A lone aspartate stands out in this binding site, the only acidic residue on a surface of strands and loops that is otherwise largely uncharged. The target is an NFACT RNA-binding domain-containing protein from a viral metagenome, possibly just one domain of it, and the binder is a nanobody of 125 residues.

Target sequence: MIEDHFRGYVIWIGRNQDENDELVTKASPEDYWLHLASVPSPHCIIDNPSGKRIHHKIIKHAAYLTKKYSKYSHVQKIDVCVTRIKFIKKTNKKGLVTVLNLIKIINS

Starting nanobody: QVQLVESGGGLVQTGGSLRLSCAASGRTFIILFMGWFRQAPGKEREFVSSIFWIGDSTFYANSVKGRFTISRDNAKNTVYLQMNSLKAEDTAVYYCAATRSIGGYVTDESLYEYWGQGTQVTVSS

Predicted starting complex, target first:
Amino acid sequence: MIEDHFRGYVIWIGRNQDENDELVTKASPEDYWLHLASVPSPHCIIDNPSGKRIHHKIIKHAAYLTKKYSKYSHVQKIDVCVTRIKFIKKTNKKGLVTVLNLIKIINS
Amino acid sequence: QVQLVESGGGLVQTGGSLRLSCAASGRTFIILFMGWFRQAPGKEREFVSSIFWIGDSTFYANSVKGRFTISRDNAKNTVYLQMNSLKAEDTAVYYCAATRSIGGYVTDESLYEYWGQGTQVTVSS
Repeated sequence: MIEDHFRGYVIWIGRNQDENDELVTKASPEDYWLHLASVPSPHCIIDNPSGKRIHHKIIKHAAYLTKKYSKYSHVQKIDVCVTRIKFIKKTNKKGLVTVLNLIKIINS
Repeated sequence: QVQLVESGGGLVQTGGSLRLSCAASGRTFIILFMGWFRQAPGKEREFVSSIFWIGDSTFYANSVKGRFTISRDNAKNTVYLQMNSLKAEDTAVYYCAATRSIGGYVTDESLYEYWGQGTQVTVSS
């Protein structure tokens, strides 16, 4: 899995279905989760140990990384879903999650 | 828990138009994508169109691009499919579908967990 450091935050990106599943399983409820809205993509986790709302510049950078490491890095614009781990539920299909509440959409 | 009810199907001549509607009820605030699939007799169900319920993105199968237009009215919890320049090969049962899930292709029926009962569209020459 990919580890990025940005403005004091740690951002994780899964490289495959097993890493994506591991990231979601191990994440804390207040961590941020990002994924491309309409296609399979890496799962991206922003560690959020404070549990507080983080600055949109951090979320925007994570959205860029999510797209960059996807098969769609060269698509001109694509929607990225953003929420917290507490608002997603794993399904019995790896890589597929149910979203209970969506915080933000970033067109990246 | 979401219920979907399609309407607007019927018989139409080649080159004609129909507008399908799909009204959603129940916990509609959880919907992320809503769209249409169709199934002709003896064929697998296939993707027609989908719309991001809370965004601006729309998606179309290549066979319907330029002829079909998907739209939504969030105040009415309704999605529409405007079907123009209809062809015999558009004859099918049209199903409304919705999902609250992320991680798959919006063109893949396995992403969608809520389905209507279907409405028949028949295009005759």

All structures and binding effects here are computed rather than measured, and may be mistaken. Numbering runs sequentially along each chain and follows no antibody scheme.

The nanobody engages the target through its three binding loops. In CDR3, I102 nestles among the target's W33, H35, A37, C81 and V99, while the backbones of binder residues 100, 102 and 106 hydrogen-bond to those of target V99, V97 and S38. CDR2 faces the aspartate, D79, and the target's hydrophobic L102 and I105. CDR1 touches target A37, S38 and V99. Each variant makes replacements in the current lead, which is initially the starting nanobody.

## Variant 1

With F52K, S101Y and G104S, the binder is predicted to bind far more weakly than the current lead. In the lead, F52 lies against target A37, D79 and I105, S101 meets target L96, and G104 only grazes the surface. The variant has no reliable pose, so its contacts cannot say which replacement is responsible.

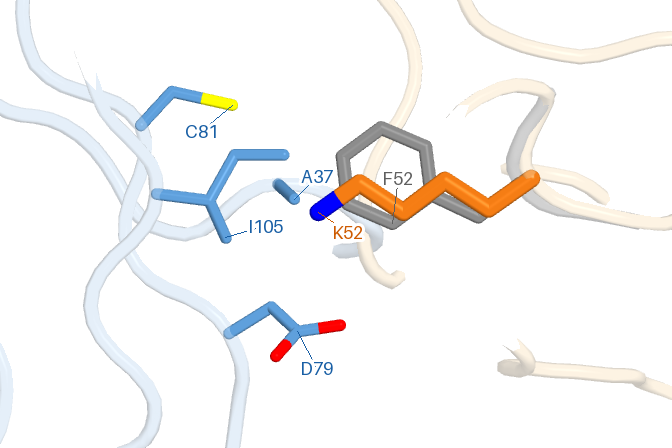
F52K laid onto the earlier design's pose near target A37, D79, C81 and I105, with the old side chain gray, the new one orange and target residues blue. These views use one predicted model apiece and draw its polar contacts as dashes; the description keeps to bonds found in a majority of the models.

## Variant 2

Predicted binding by the S57R variant resembles that of the current lead. In CDR2, the serine's hydrogen bond to target D79 becomes a salt bridge. The charges are complementary, but the cost of desolvating and ordering an arginine may cancel the gain. The lead stays.

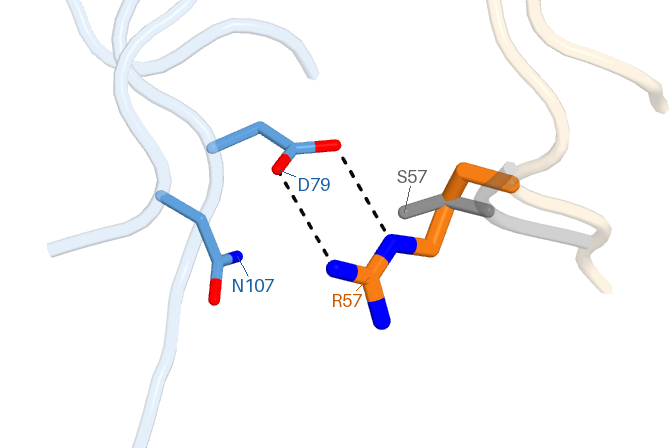
S57R with target D79 and N107.

## Variant 3

When F33G, I54M and G103M are modeled together, the complex is greatly destabilized. The lead's F33 rests on target A37 and S38, I54 on target L102 and I105, and G103 lies close to target H35, V39, P40, G95 and L96. No credible pose emerges. Removing a ring or crowding the glycine's position could each be costly.

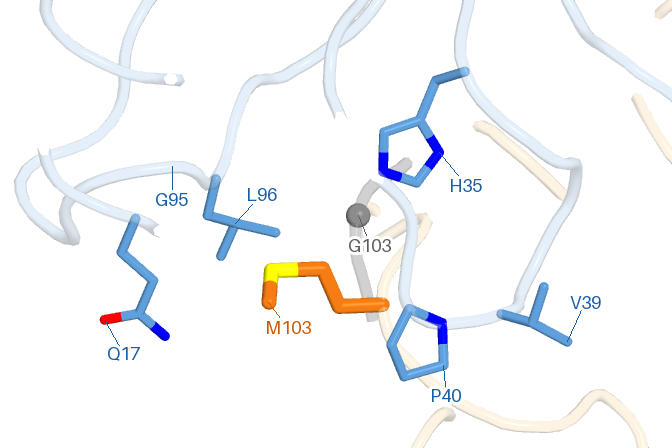
G103M with target Q17, H35, V39, P40, G95 and L96.

## Variant 4

In the F33D, F59L and G103R variant, predicted recognition of the target is far poorer. The replacements remove the binder's rings beside target A37 and S38 and put a long, charged side chain at position 103. Again the pose is too uncertain to interpret. This variant and the last both alter F33 and G103, so neither separates their effects.

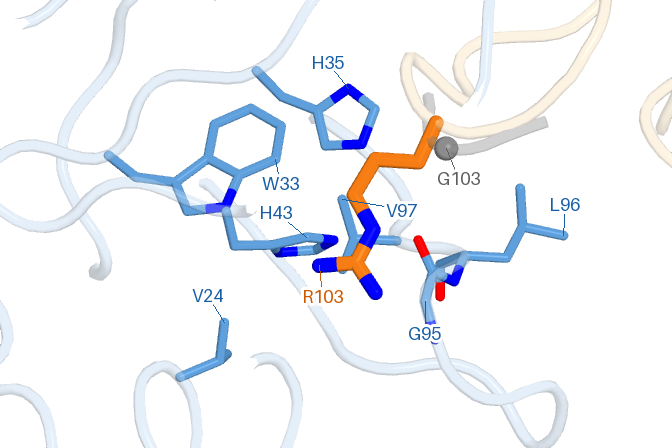
G103R laid onto the earlier design's pose near target V24, W33, H35, H43, G95, L96 and V97.

## Variant 5

Carrying F33V, I54V and Y105R, the binder is expected to bind more weakly than the current lead. The binder's V33 makes no lasting contact, and V54 hardly reaches target L102 and I105. Its R105 keeps the tyrosine's hydrogen bond to target Y72 and contact with P40, but loses V39. Binder F52 shifts from target D79 toward C81, and I102 loses A37. Thinner packing overall is a plausible cause, and the lead is unchanged.

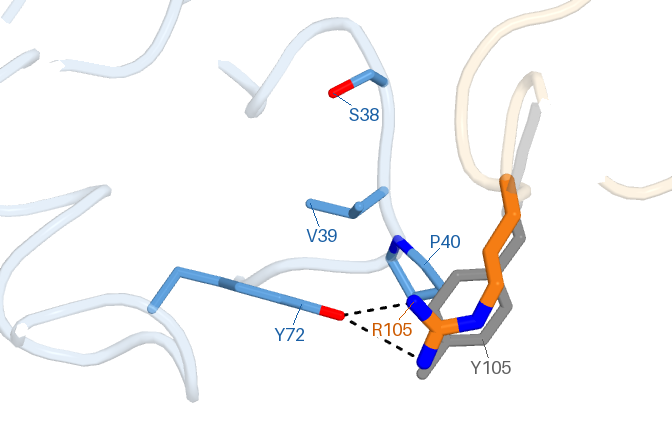
Y105R with target S38, V39, P40 and Y72.

## Variant 6

Computed binding by the I54M variant matches that of the current lead. Methionine keeps the contact with target L102 but gives up I105. This patch seems to accept a flexible hydrophobic side chain as readily as a branched one, making I54M an unlikely sole cause of the loss in variant 3. It is not adopted here.

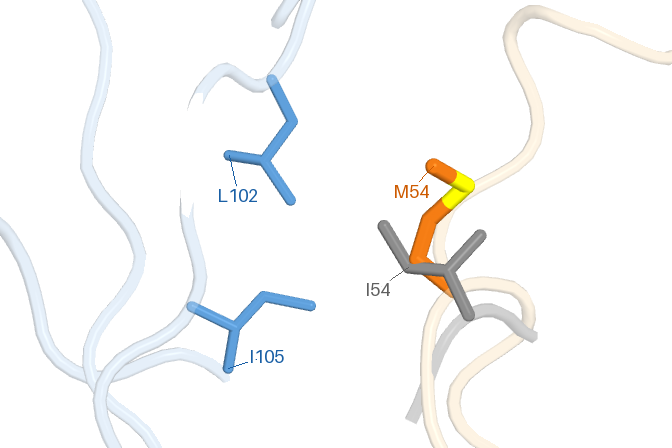
I54M with target L102 and I105.

## Variant 7

When G104L is modeled, the complex is stabilized. The glycine only brushed target S38, V39, P40 and L96, whereas leucine settles against L96. Binder S101 also gains a hydrogen bond to target T98, though I102 loses A37. Shielding one leucine with another probably supplies the benefit. This variant becomes the current lead.

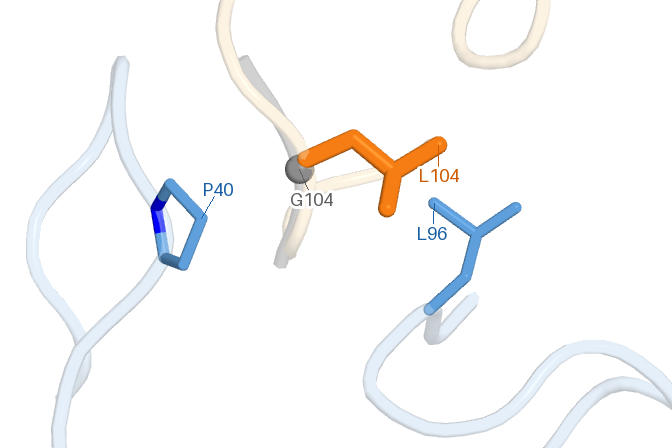
G104L with target P40 and L96.

## Variant 8

In the I54M, S101R and Y105S variant, predicted recognition is better. The binder's M54 touches both target L102 and I105. Its R101 gives up the hydrogen bond to target T98 but stretches along L96 and V97, where arginine's hydrocarbon stem can cover nonpolar surface. Binder S105 loses the tyrosine's bond to target Y72 and most of its contact with V39 and P40.

I54M was neutral alone, which points toward the CDR3 changes without distinguishing between them. All three pass into the new lead.

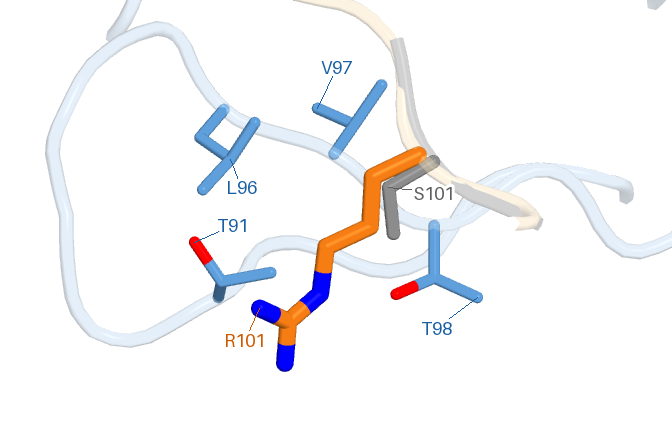
S101R with target T91, L96, V97 and T98.

## Variant 9

With R100K, R101D, I102W and V106N, the binder is predicted to bind far more weakly than the current lead, and no dependable pose is found. In the lead, binder residues 100, 102 and 106 make the backbone hydrogen bonds, and R101 covers target L96 and V97. Tryptophan may be too large for the isoleucine's place among target W33, H35, C81 and V99, and aspartate is a poor cover for nonpolar residues. Neither idea is tested separately.

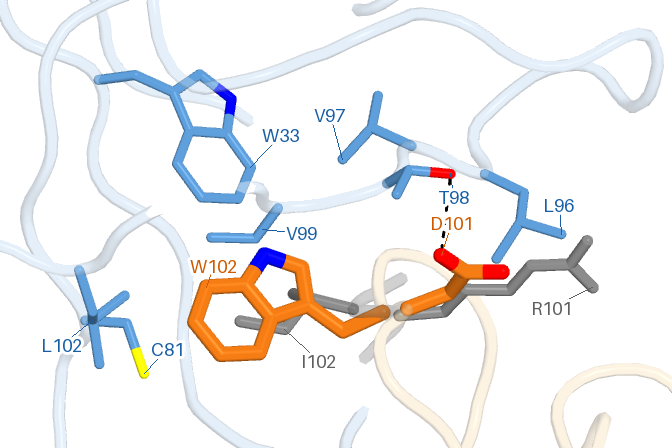
I102W and R101D with target W33, C81, L96, V97, T98, V99 and L102.

## Variant 10

Modeled binding by the R100T variant is comparable to that of the current lead. Threonine loses the arginine's contact with target T98 but retains the backbone hydrogen bond to V99, while binder R101 picks up target T91. The main chain appears to matter more here than the side chain. The lead stays.

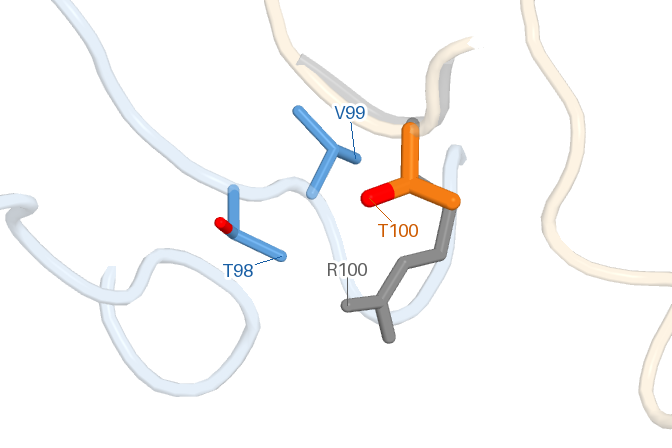
R100T with target T98 and V99.

## Variant 11

When I30L, F52K and S105E are modeled, the complex is strongly destabilized. Binder residue 30 loosens its hold on target L100, while E105 restores contact with target V39 and P40 and a hydrogen bond to Y72. The binder's K52 forms a salt bridge with target D79 but abandons the ring's contacts with A37, C81 and I105.

Both variants containing F52K fare badly, suggesting that the salt bridge cannot repay the lost hydrophobic packing, although the lysine is never tried alone.

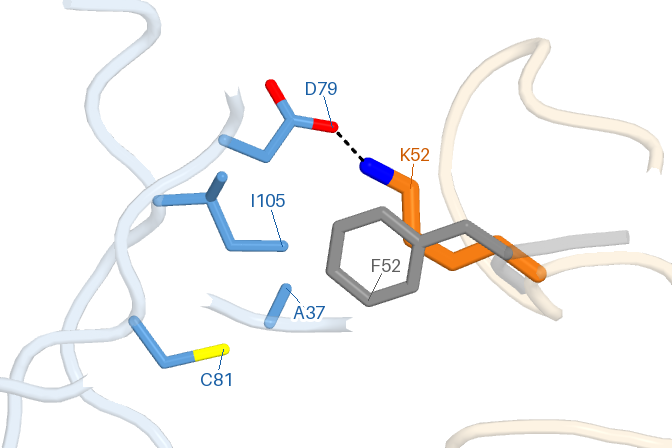
F52K with target A37, D79, C81 and I105.

## Variant 12

In the G55N, S57R, R100T and S110G variant, computed recognition improves. The binder's N55 adds a hydrogen bond to target D79 where glycine had no stable contact, and R57 forms its salt bridge with the same aspartate. Binder T100 keeps the backbone bond to target V99, and residue 110 still only skims L96. Elsewhere, binder R101 gains target T91 and T98, I102 regains A37, and F52 leaves D79.

S57R and R100T were each neutral alone, so the fuller polar pairing around D79 is an attractive explanation, but G55N is not isolated. All four replacements enter the lead.

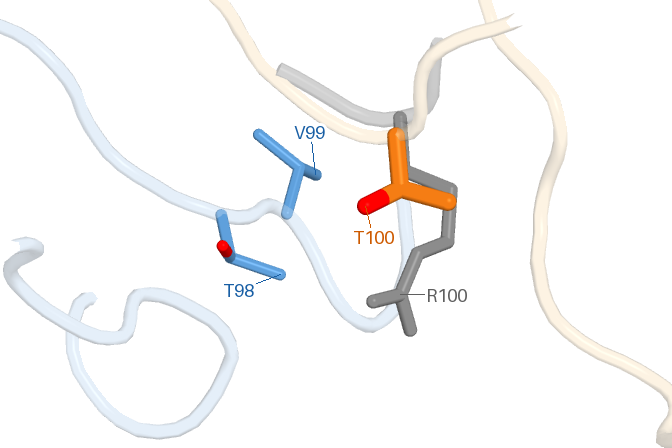
R100T with target T98 and V99.

## Variant 13

With G103L alone, the binder is expected to bind far more weakly than the current lead. Where glycine made only light contact, leucine presses against target W33, H35, H43, G95, L96 and V97. Meanwhile, binder M54 loses target I105 and R101 loses T98.

More contact is not necessarily a better fit. The side chain probably wedges into a space too tight for it, or disturbs a loop shape that needs glycine. Either reading also fits the variants with methionine or arginine here.

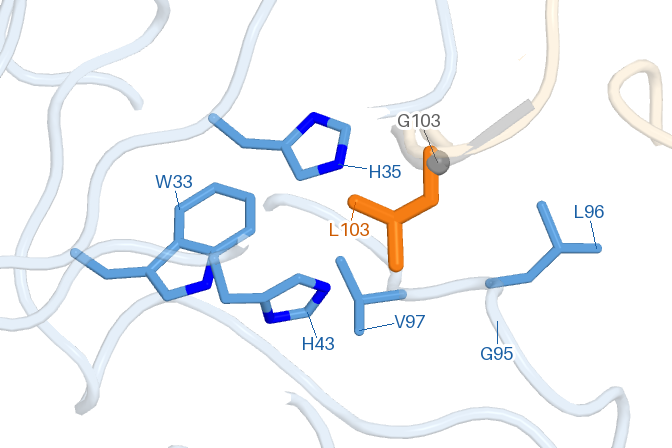
G103L with target W33, H35, H43, G95, L96 and V97.

## Variant 14

Predicted binding by the I30H variant is similar to that of the current lead. In CDR1, isoleucine touches target N101, whereas histidine lies against target L100 and hydrogen-bonds to its backbone. It looks like an even trade at the edge of the site, and the lead keeps I30.

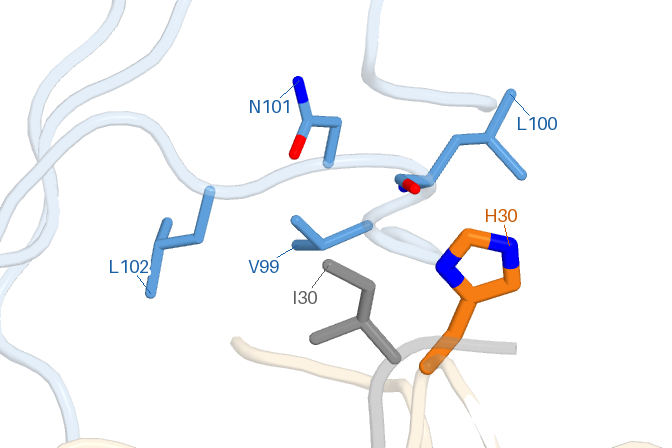
I30H with target V99, L100, N101 and L102.

## Variant 15

When I30G, F33M and L104F are modeled, the complex is essentially unaffected. The binder's G30 and M33 make little or no contact, and I102 loses target A37. However, F104 reaches target K93 as well as L96, and binder F52, M54 and N55 gain contacts with target L102, K104 and I105, respectively. Gains may offset losses, and the ring at position 33 appears dispensable in this setting. The lead is retained.

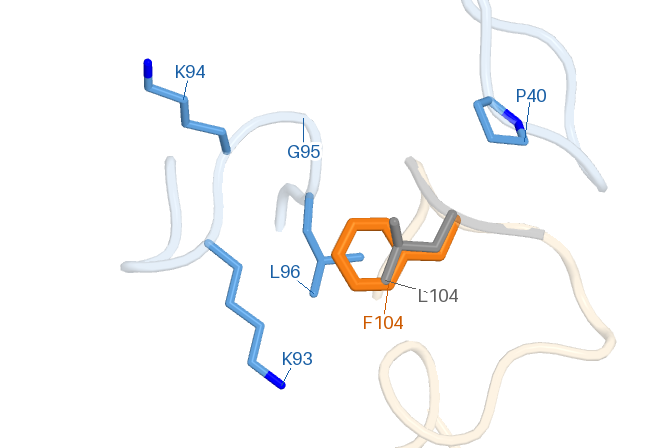
L104F with target P40, K93, K94, G95 and L96.

## Variant 16

In the F59G variant, predicted recognition is intact. Removing the CDR2 ring ends its contact with target S38, and binder I102 loses target C81. A ring resting on a small polar residue probably contributes little. With no gain, the lead keeps F59.

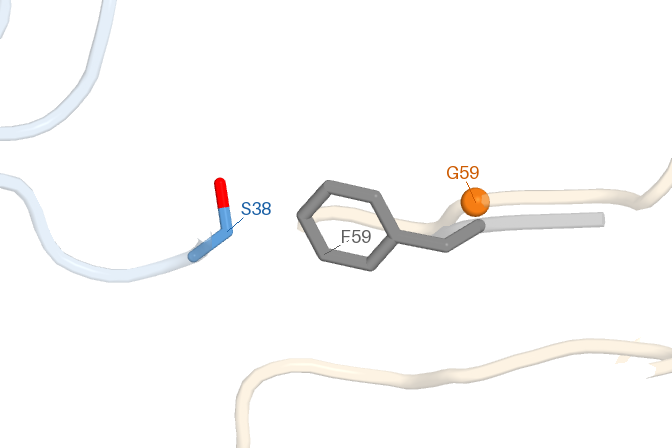
F59G with target S38.

## Variant 17

With F52L, the binder is predicted to bind about as strongly as the current lead. Leucine keeps target I105 but loses A37, and binder M54 gains target K104. Unlike lysine, leucine preserves the position's hydrophobic character, which may be enough. The lead stays.

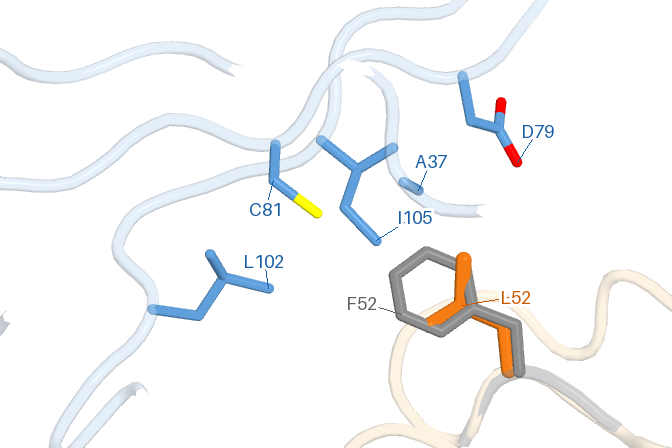
F52L with target A37, D79, C81, L102 and I105.

## Variant 18

Computed binding by the F33I, F52I, T100Q and G110T variant resembles that of the current lead. Both new isoleucines touch the target only lightly, as does T110. Binder Q100 keeps the backbone bond to target V99 and adds a side-chain bond to the same backbone. Binder M54 gains target K104, while R101 loses T98 and I102 loses A37. The contacts do not clearly explain why the looser packing costs so little. None of these replacements is kept.

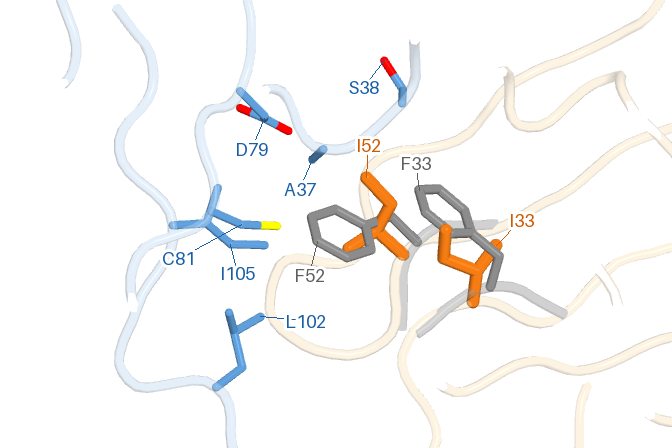
F52I and F33I with target A37, S38, D79, C81, L102 and I105.

## What the target wants

The best design is variant 12, which carries I54M, G55N, S57R, R100T, S101R, G104L, Y105S and S110G. It is predicted to bind far better than the starting nanobody, with a confidently modeled interface.

Final nanobody: QVQLVESGGGLVQTGGSLRLSCAASGRTFIILFMGWFRQAPGKEREFVSSIFWMNDRTFYANSVKGRFTISRDNAKNTVYLQMNSLKAEDTAVYYCAATTRIGLSVTDEGLYEYWGQGTQVTVSS

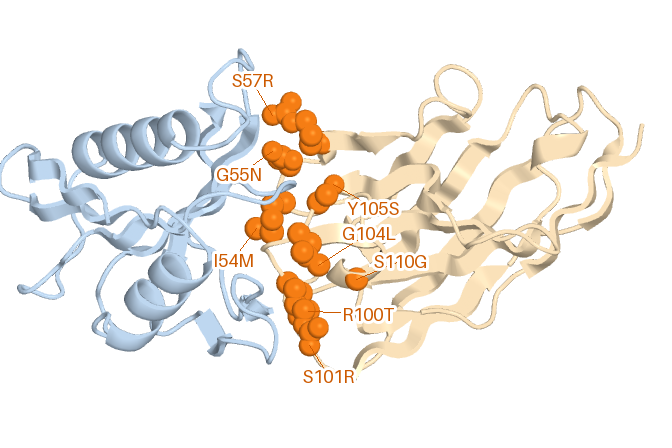
The whole final complex, with the target pale blue, the binder pale orange and side chains that differ from the start shown as orange spheres.

The predictions favor a CDR3 that hydrogen-bonds to the target's backbone through binder positions 100, 102 and 106, with I102 seated among target W33, H35, A37, C81 and V99. Position 104 benefits from a hydrophobic side chain against target L96, and leucine there is the only replacement to improve predicted binding by itself. Arginine at binder position 101 can extend this coverage. In CDR2, the favored arrangement has hydrophobic residues at 52 and 54 facing target I105 and L102, with asparagine at 55 and arginine at 57 engaging target D79.

Binder positions 30, 59 and 100 tolerate varied side chains, and position 33 accepts methionine or isoleucine in the combinations tried. The clearest thing to avoid is a bulky replacement for the binder's G103. Lysine at 52, aspartate at 101, tryptophan at 102, and glycine or aspartate at 33 also warrant caution, though their predicted losses appear only alongside other replacements.